# Editing a nanobody against a ChrR-like cupin

The target is a ChrR-like cupin domain-containing protein from Actinomycetes.

Target sequence: MKNEREFFSPDTMQWRTGPQPGTAERILSRDEADPEALTRLVRWEPGLDTSLSGVIRHEWVEEVYLLEGDLHDLTLDQTFRAGDFAARPPGMEHGPYRTTGGCVMLEIRYRP

Starting nanobody, numbered sequentially rather than by an antibody scheme: EVQLVESGGGLVQAGGSLRLSCVASGIRLGNGLHAWYRQPPGNERDWVATINPVGTYYADSVKGRFTVSRDNAKNTLYLQMNSLEPEDTATYYCWDYPREIWGQGTLVTVSS

Backbone model:
Amino acid sequence: MKNEREFFSPDTMQWRTGPQPGTAERILSRDEADPEALTRLVRWEPGLDTSLSGVIRHEWVEEVYLLEGDLHDLTLDQTFRAGDFAARPPGMEHGPYRTTGGCVMLEIRYRP
Amino acid sequence: EVQLVESGGGLVQAGGSLRLSCVASGIRLGNGLHAWYRQPPGNERDWVATINPVGTYYADSVKGRFTVSRDNAKNTLYLQMNSLEPEDTATYYCWDYPREIWGQGTLVTVSS
């Protein structure tokens, strides 16, 4: 179960480098017993492209709200922008993606 | 079932070397994006190194000392760690990007 935490400002948190060049995260909430159950901000720098990493699939529920910028889905051939939302049940294939101007996303992960 | 199993950790003196292995089962690593992370005692996990079809990438703190590689015949990801320092002490995890799966970790302790 994710830890209890009342309102706080993420703006004081440092961005921690992600696994791909140009990615970073701020983990806002985490289940100490399940490292995949988390809520985080994810930032992608302008020009990031994940096409060579392939289609993504994972076994947890993932919900994503685009807070800033643009995200092009290479499979759908469609660009999404701030205000757009994705709900991904376990096993749903998605991506790969690219961003022209960069983006910031709120990602929410949990197990059913 | 997809699993990643790390090995090769242990106690080493500062200035020494270790090679970590991550053996995959249930998937073929292929040319996908794979990464090493580490979690120092009492701290958050940190990105260490990535290999993808384009090349290899390293956190600044390990650049020039660590090398990530992959042996597809053995379905194994490696991390060669040279010139080890006490701040390299951590549990090291391998990570598979498309499935966002972690291994169980292998502990590296660097003594002064």
């Amino acid at each position: 179960m994710k830890n209890e935490r009342e309102f706080f400002s993420p703006d004081t948190m440092q961005w921690r480098t992600g696994p791909q060049p140009g990615t970073a995260e701020r983990i806002l909430s985490r289940d100490e017993a399940d490292p995949e159950a988390l809520t985080r901000l994810v930032r992608w720098e302008p020009g990031l492209d994940t096409s060579l990493s392939g289609v993504i699939r994972h076994e947890w529920v993932e919900e994503v709200y685009l807070l800033e910028g643009d995200l092009h889905d290479l499979t759908l051939d469609q660009t999404f922008r701030a205000g757009d939302f994705a709900a991904r049940p376990p096993g749903m294939e998605h991506g790969p993606y690219r961003t022209t101007g960069g983006c910031v996303m709120l990602e929410i992960r949990y197990r059913p | 079932e997809v699993q990643l199993v790390e090995s090769g950790g242990g106690l080493v003196q500062a200035g020494g070397s270790l090679r970590l292995s991550c053996v995959a089962s249930g998937i073929r690593l292929g040319n996908g994006l794979h990464a090493w992370y580490r979690q120092p005692p009492g701290n958050e996990r940190d990105w260490v190194a990535t290999i993808n079809p384009v090349g290899t990438y390293y956190a600044d703190s390990v650049k020039g000392r660590f090398t990530v590689s992959r042996d597809n015949a053995k379905n194994t990801l490696y991390l060669q760690m040279n010139s080890l320092e006490p701040e390299d002490t951590a549990t090291y995890y391998c990570w598979d990007y498309p499935r966002e799966i972690w291994g169980q970790g292998t502990l590296v302790t660097v003594s002064s």

Every structure and effect described here comes from a computed model of the interface, and none has been measured.

## Contact points in the CDR loops

What does Y57V, in CDR2, do to the starting design? It brings a large predicted loss. In the starting design, our baseline, the nanobody's Tyr57 rests against the target's Pro21, while the valine variant has no reliable docked structure. Aromatic faces pair well with proline rings, and valine is probably too short to replace that contact.

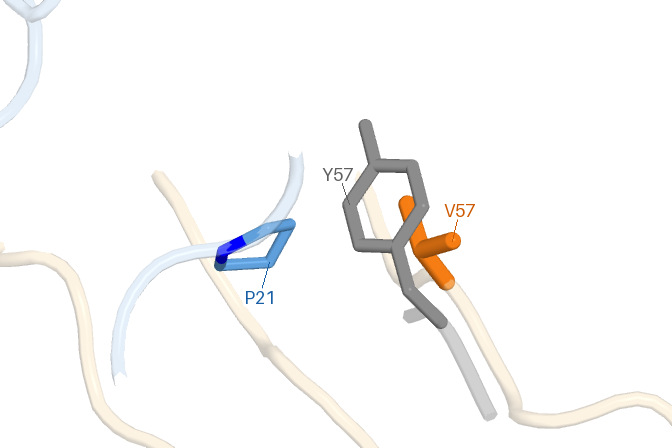
Y57V beside the target's Pro21, with the old side chain in gray, the new one in orange and target residues in blue. These views use one predicted model apiece and draw its polar contacts as dashes; some don't hold up in repeat predictions, and the text doesn't count them.

How does P98L fare in CDR3? It is expected to reduce affinity sharply. The nanobody's Pro98 makes a main-chain hydrogen bond with the target's Arg57, and with leucine the binding mode becomes uncertain. Leucine has the same backbone carbonyl to offer, so the trouble may lie in how its branched, greasy side chain fits.

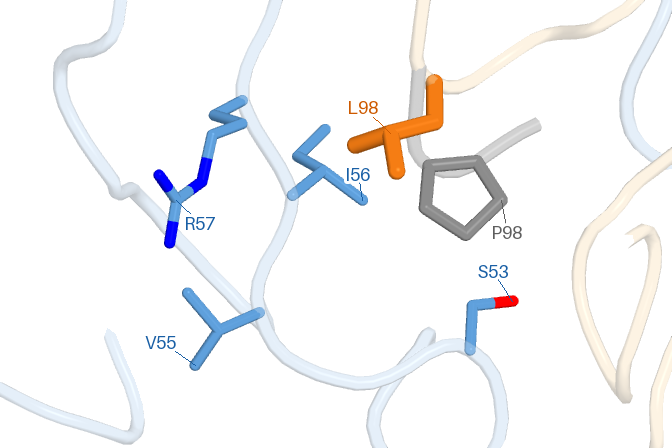
P98L with the target's Ser53, Val55, Ile56 and Arg57.

What about L33Y in CDR1? Predicted binding is greatly reduced. The baseline's Leu33 lies against the target's Gln20, whereas the tyrosine variant cannot be placed with confidence. A long, rigid ring may be a poor match for the space that leucine fills.

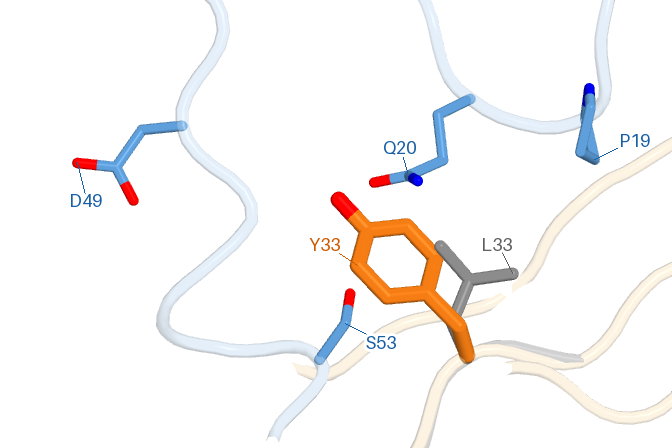
L33Y laid onto the baseline pose, with the target's Pro19, Gln20, Asp49 and Ser53.

What happens when Y57W and Y97N, in CDR2 and CDR3, come together? The pair badly underperforms in silico. In the baseline, the nanobody's Tyr57 meets the target's Pro21, and its Tyr97 covers the target's Ser53 and Ile56. The edits enlarge one ring and trade the other for a small amide. No trustworthy complex emerges, and this trial cannot divide the blame.

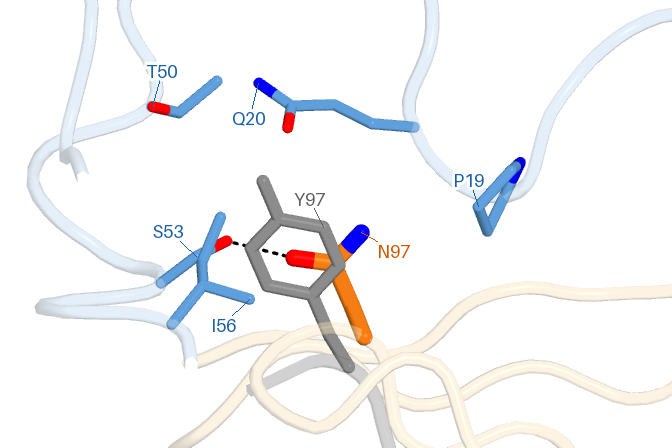
Y97N with the target's Pro19, Gln20, Thr50, Ser53 and Ile56.

How do W95M and Y97S, both in CDR3, work as a pair? They are predicted to diminish binding severely. The nanobody's Trp95 normally presses on the target's Pro19, and its Tyr97 on the target's Ser53 and Ile56. Flexible methionine and tiny serine remove two broad aromatic surfaces at once, which plausibly explains why the variant finds no definite position on the target.

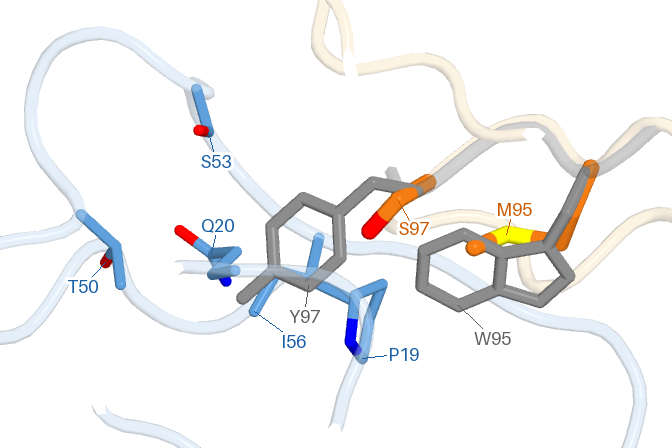
Y97S and W95M laid onto the baseline pose, with the target's Pro19, Gln20, Thr50, Ser53 and Ile56.

## Side chains facing the target's Pro19 loop and Leu52 helix

Does V54I in CDR2 make a difference? Predicted binding is essentially unchanged. The nanobody's Val54 only grazes the target's Leu52, and isoleucine's extra carbon turns that into real packing. The nanobody's Trp47 also picks up a hydrogen bond to the backbone of the target's Pro19. The new contacts bring no clear advantage, and the baseline keeps its valine.

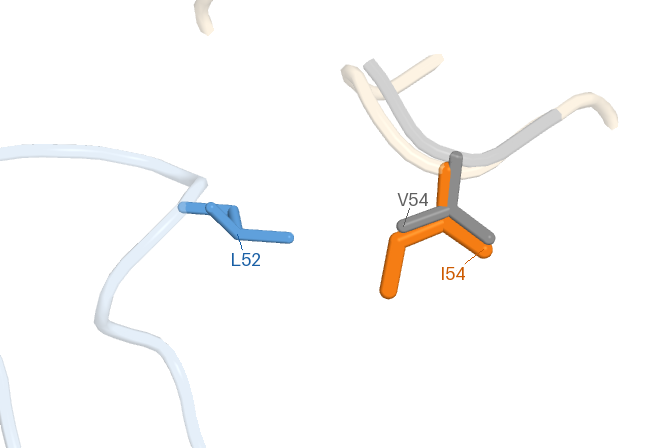
V54I beside the target's Leu52.

What does Y57W do alone? It is expected to reduce affinity, though less drastically than when paired with Y97N. Tryptophan could in principle cover the target's Pro21 as tyrosine does, yet the modelled pose is unreliable. With valine also losing here, the site seems to favor the particular size and shape of tyrosine.

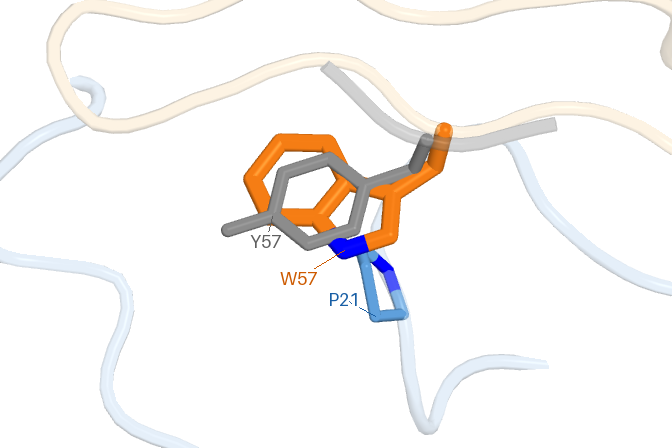
Y57W beside the target's Pro21.

And Y97S by itself? The result is a predicted loss, milder than in combination with W95M. Serine keeps a hydroxyl but lacks the ring that lies across the target's Ser53 and Ile56, and the docking becomes doubtful. This suggests that the ring is what counts at the nanobody's position 97, and that replacing Trp95 adds a cost in the double edit.

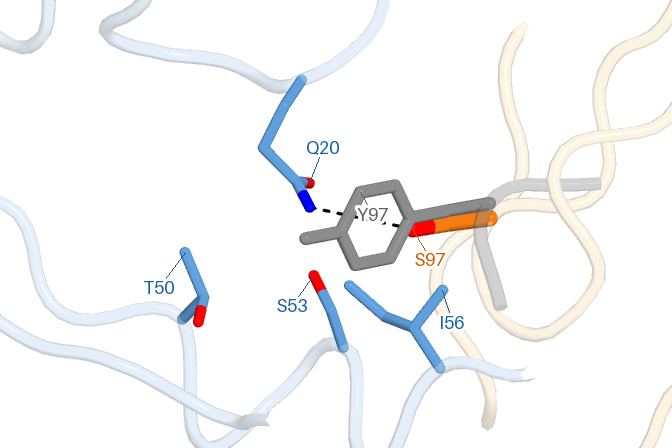
Y97S with the target's Gln20, Thr50, Ser53 and Ile56.

How does L33I, a swap between isomers, turn out? It underperforms in silico by a wide margin. Leucine's contact with the target's Gln20 gives way to an unresolved binding mode. Isoleucine is just as large and about as hydrophobic, but it branches closer to the backbone. Taken with the tyrosine result, this hints at a strict shape requirement.

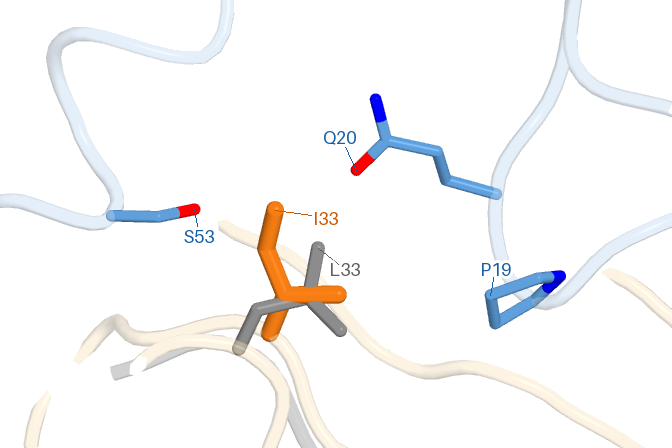
L33I with the target's Pro19, Gln20 and Ser53.

What is the effect of T50F in CDR2? A steep drop in affinity is predicted. The nanobody's Thr50 both touches the target's Pro19 and hydrogen-bonds to its backbone. Phenylalanine has no hydroxyl for such a bond and needs much more room. Either difference could explain why no convincing complex forms in the model.

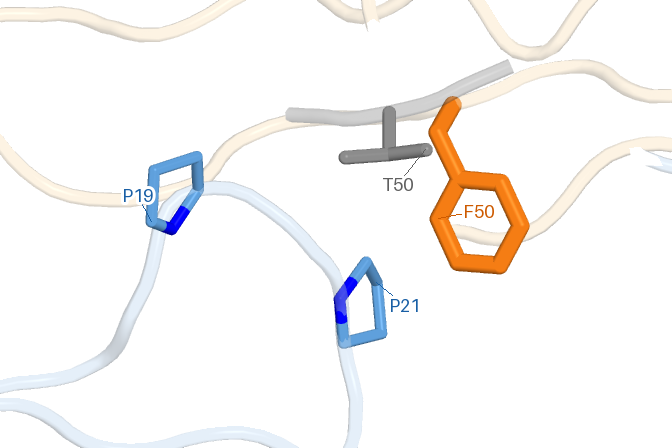
T50F with the target's Pro19 and Pro21.

What comes of combining L33F with Y57W? Predicted binding is heavily reduced. Both edits add bulk, where the nanobody's Leu33 and Tyr57 meet the target's Gln20 and Pro21, and the variant's placement is uncertain. Y57W alone costs less, so phenylalanine appears to add to the damage, in keeping with the other replacements of Leu33.

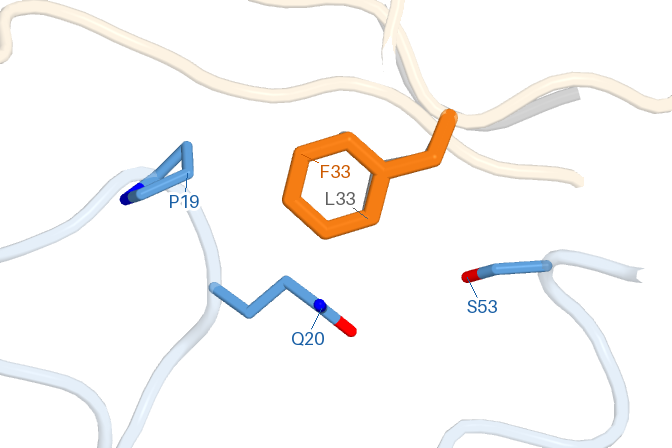
L33F laid onto the baseline pose, with the target's Pro19, Gln20 and Ser53.

## CDR3 and its neighboring loops

How does CDR3 respond to Y97A with E100N? The predicted loss is large. Alanine removes the ring that covers the target's Ser53 and Ile56. Asparagine shortens and neutralizes the nanobody's Glu100, which leans on the target's Trp60 and forms a salt bridge with its Arg109. Without a dependable structure or either edit on its own, their shares remain unknown.

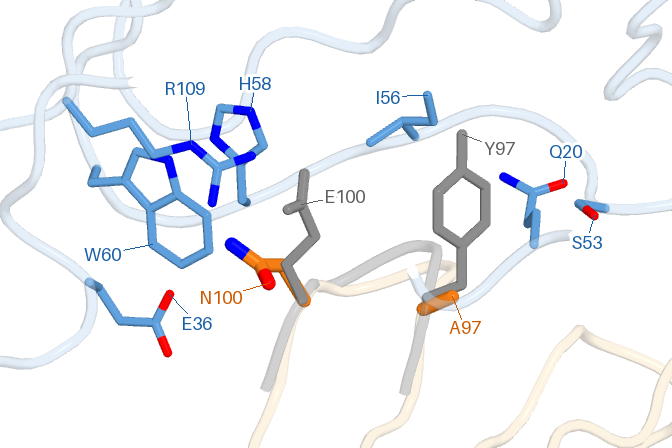
E100N and Y97A laid onto the baseline pose, with the target's Gln20, Glu36, Ser53, Ile56, His58, Trp60 and Arg109.

What does E100V do as a single edit? It is predicted to diminish binding greatly. The nanobody's Glu100 sits near the target's Glu62, a like charge, so valine removes a possible repulsion. But valine cannot pair with the target's Arg109 and has less reach toward its Trp60, and the model settles on no clear pose. The position seems to call for a longer, polar side chain.

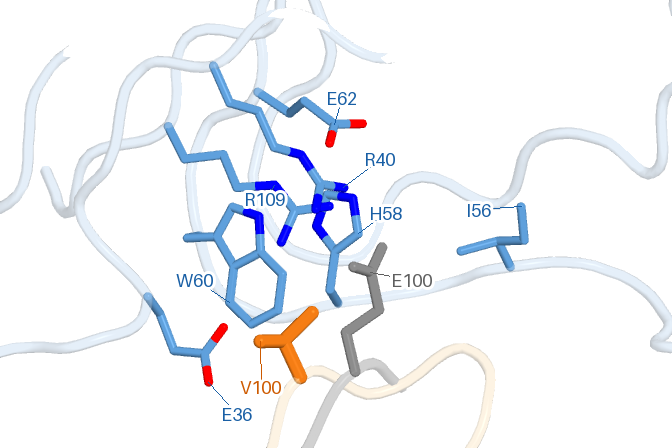
E100V laid onto the baseline pose, with the target's Glu36, Arg40, Ile56, His58, Trp60, Glu62 and Arg109.

Where do L33S in CDR1 and Y57R in CDR2 lead? Together they are expected to reduce affinity substantially. Serine offers little surface to the target's Gln20, and arginine puts a flexible, charged chain where a ring met the target's Pro21. The complex is too uncertain to read, and either edit could be responsible.

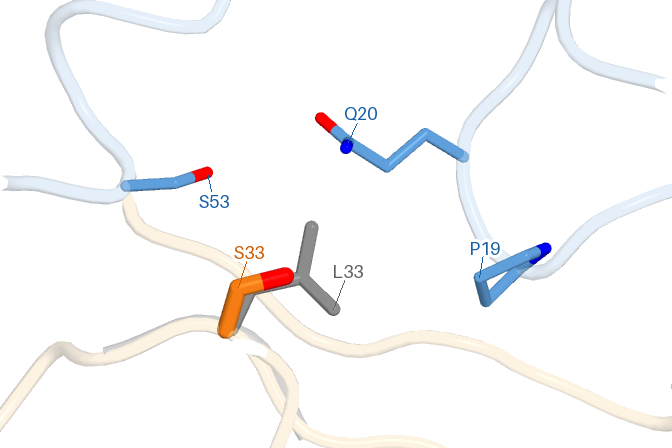
L33S laid onto the baseline pose, with the target's Pro19, Gln20 and Ser53.

What does Y97F do in CDR3? It outperforms the baseline in silico. Phenylalanine covers the target's Ser53 and Ile56 just as tyrosine does, supporting the idea that the ring matters more than the hydroxyl. Next door, the nanobody's Pro98 loses its backbone hydrogen bond to the target's Arg57 and instead nestles against the target's Val55 and Ile56. That added nonpolar contact may account for the predicted gain. Y97F is carried forward into the new baseline.

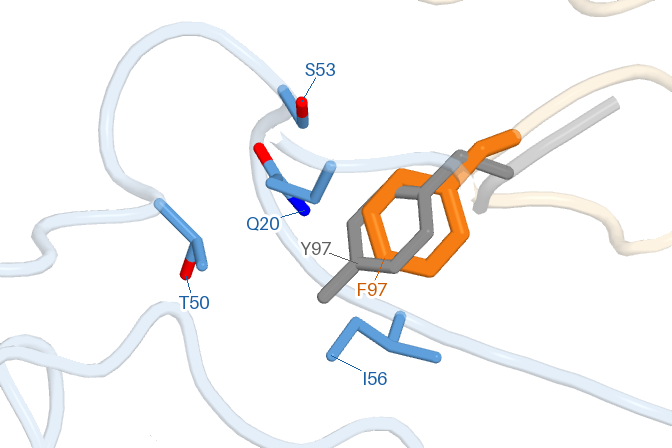
Y97F with the target's Gln20, Thr50, Ser53 and Ile56.

On this baseline, how does N52L in CDR2 fare? Predicted binding is sharply reduced. The nanobody's Asn52 only brushes the target's Pro21, and the leucine variant yields no credible pose. So light a contact does not explain so large an effect. Asparagine may help shape the CDR2 loop, but that is a guess.

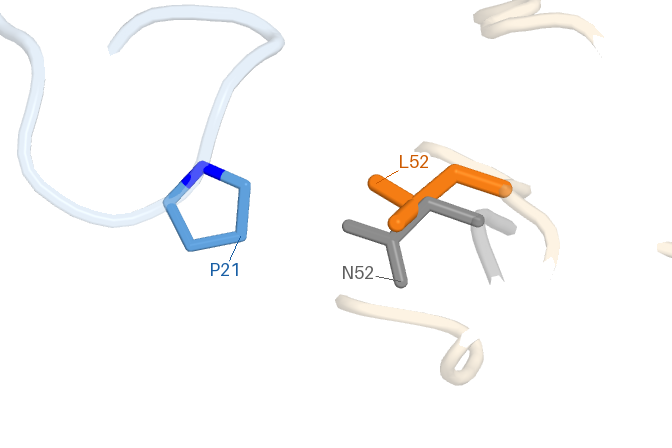
N52L beside the target's Pro21.

What if N52L is paired with F97Y? This variant falls far short of the baseline in silico. Position 97, which faces the target's Ser53 and Ile56, regains its hydroxyl, while leucine again replaces the asparagine near the target's Pro21. The binding mode is once more unclear. Since N52L alone produces a large predicted loss, the trial says little about tyrosine.

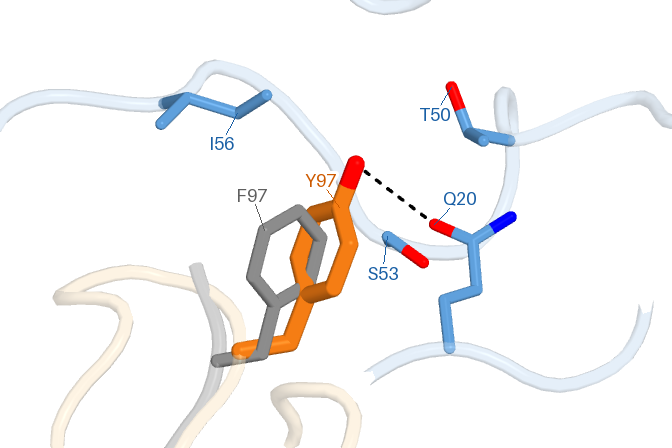
F97Y with the target's Gln20, Thr50, Ser53 and Ile56.

How do two glutamines in CDR3, P98Q and E100Q, affect the design? They are predicted to boost binding. The nanobody's Gln98 gives up proline's packing against the target's Val55 and Ile56 but restores the main-chain hydrogen bond to its Arg57. The nanobody's Gln100 trades the salt bridge with the target's Arg109 for a hydrogen bond, keeps the contact with Trp60, and also reaches the target's Ile56 and His58. Unlike valine or asparagine, glutamine preserves both the length and the polar tip of glutamate, which may be why it fits.

Elsewhere, the nanobody's Trp47 gains contacts with the target's Gln20 and Pro21 and a hydrogen bond to the backbone of Pro19, while the nanobody's Thr50 stops packing against that proline. Neither edit is tested alone, so the credit belongs to the pair, and both join the baseline.

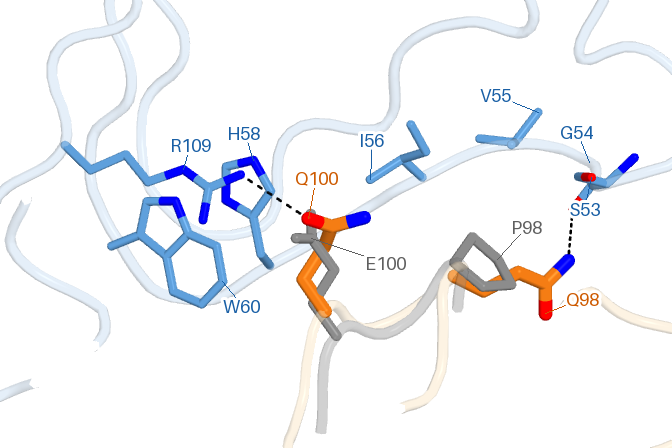
E100Q and P98Q with the target's Ser53, Gly54, Val55, Ile56, His58, Trp60 and Arg109.

With the glutamines in place, what does F97Y do? It is expected to enhance affinity, and it is kept. The baseline's Phe97 touches the target's Thr50, Ser53 and Ile56, whereas tyrosine touches only the latter two, so the contacts do not explain the improvement. Phenylalanine is preferred alongside Pro98 and Glu100, and tyrosine alongside the glutamines, suggesting that the better ring depends on the rest of the loop.

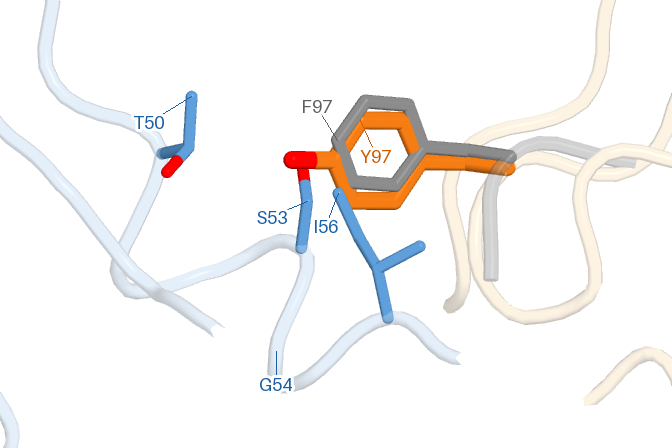
F97Y with the target's Thr50, Ser53, Gly54 and Ile56.

## The whole interface

The best design differs from the start only by P98Q and E100Q, as position 97 has returned to tyrosine. It has a confidently modelled interface and far outperforms the starting nanobody in silico.

Its sequence: EVQLVESGGGLVQAGGSLRLSCVASGIRLGNGLHAWYRQPPGNERDWVATINPVGTYYADSVKGRFTVSRDNAKNTLYLQMNSLEPEDTATYYCWDYQRQIWGQGTLVTVSS

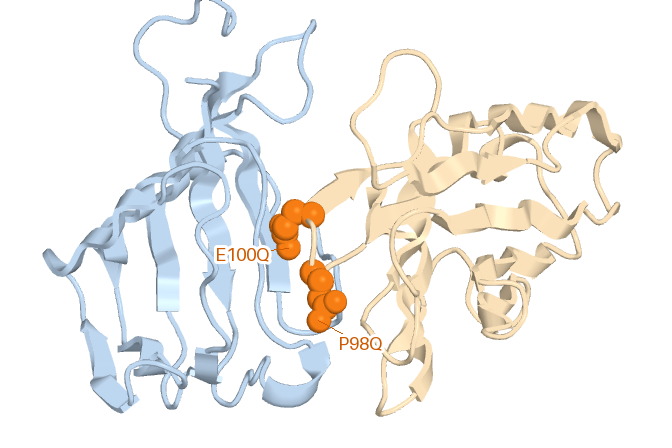
The final complex, with the target in pale blue, the nanobody in pale orange and the side chains that differ from the start as orange spheres.

Around the target's loop from Thr17 to Pro21, the predictions favor keeping the nanobody's close-fitting side chains. Tyr37, Trp47 and Trp95 gather around the target's Pro19, and the nanobody's Thr50 hydrogen-bonds to that proline's backbone. The nanobody's Leu33 meets the target's Gln20, and its Tyr57 meets Pro21. Every variant that replaces the nanobody's Leu33, Thr50, Asn52, Tyr57 or Trp95 is a predicted loss, even with swaps as modest as leucine to isoleucine.

Three framework residues add polar links that the trials leave untested. The nanobody's Glu44 and Asp46 form salt bridges with the target's Arg30 and Arg16, respectively, and its Trp102 hydrogen-bonds to the target's Glu36.

In CDR3, the predictions favor an aromatic ring at position 97 over the target's Ser53 and Ile56, together with glutamines at 98 and 100. Gln98 bonds backbone to backbone with the target's Arg57, and Gln100 lies along the target's Ile56, His58 and Trp60. A direct bond to the target's Arg109 appears dispensable, since the final model lacks one. The nanobody's Arg99 rests against the like-charged Arg57 of the target, an arrangement no trial probes. The modelled results argue against small residues at 97, leucine at 98, valine at 100, and extra bulk against the target's proline-rich loop.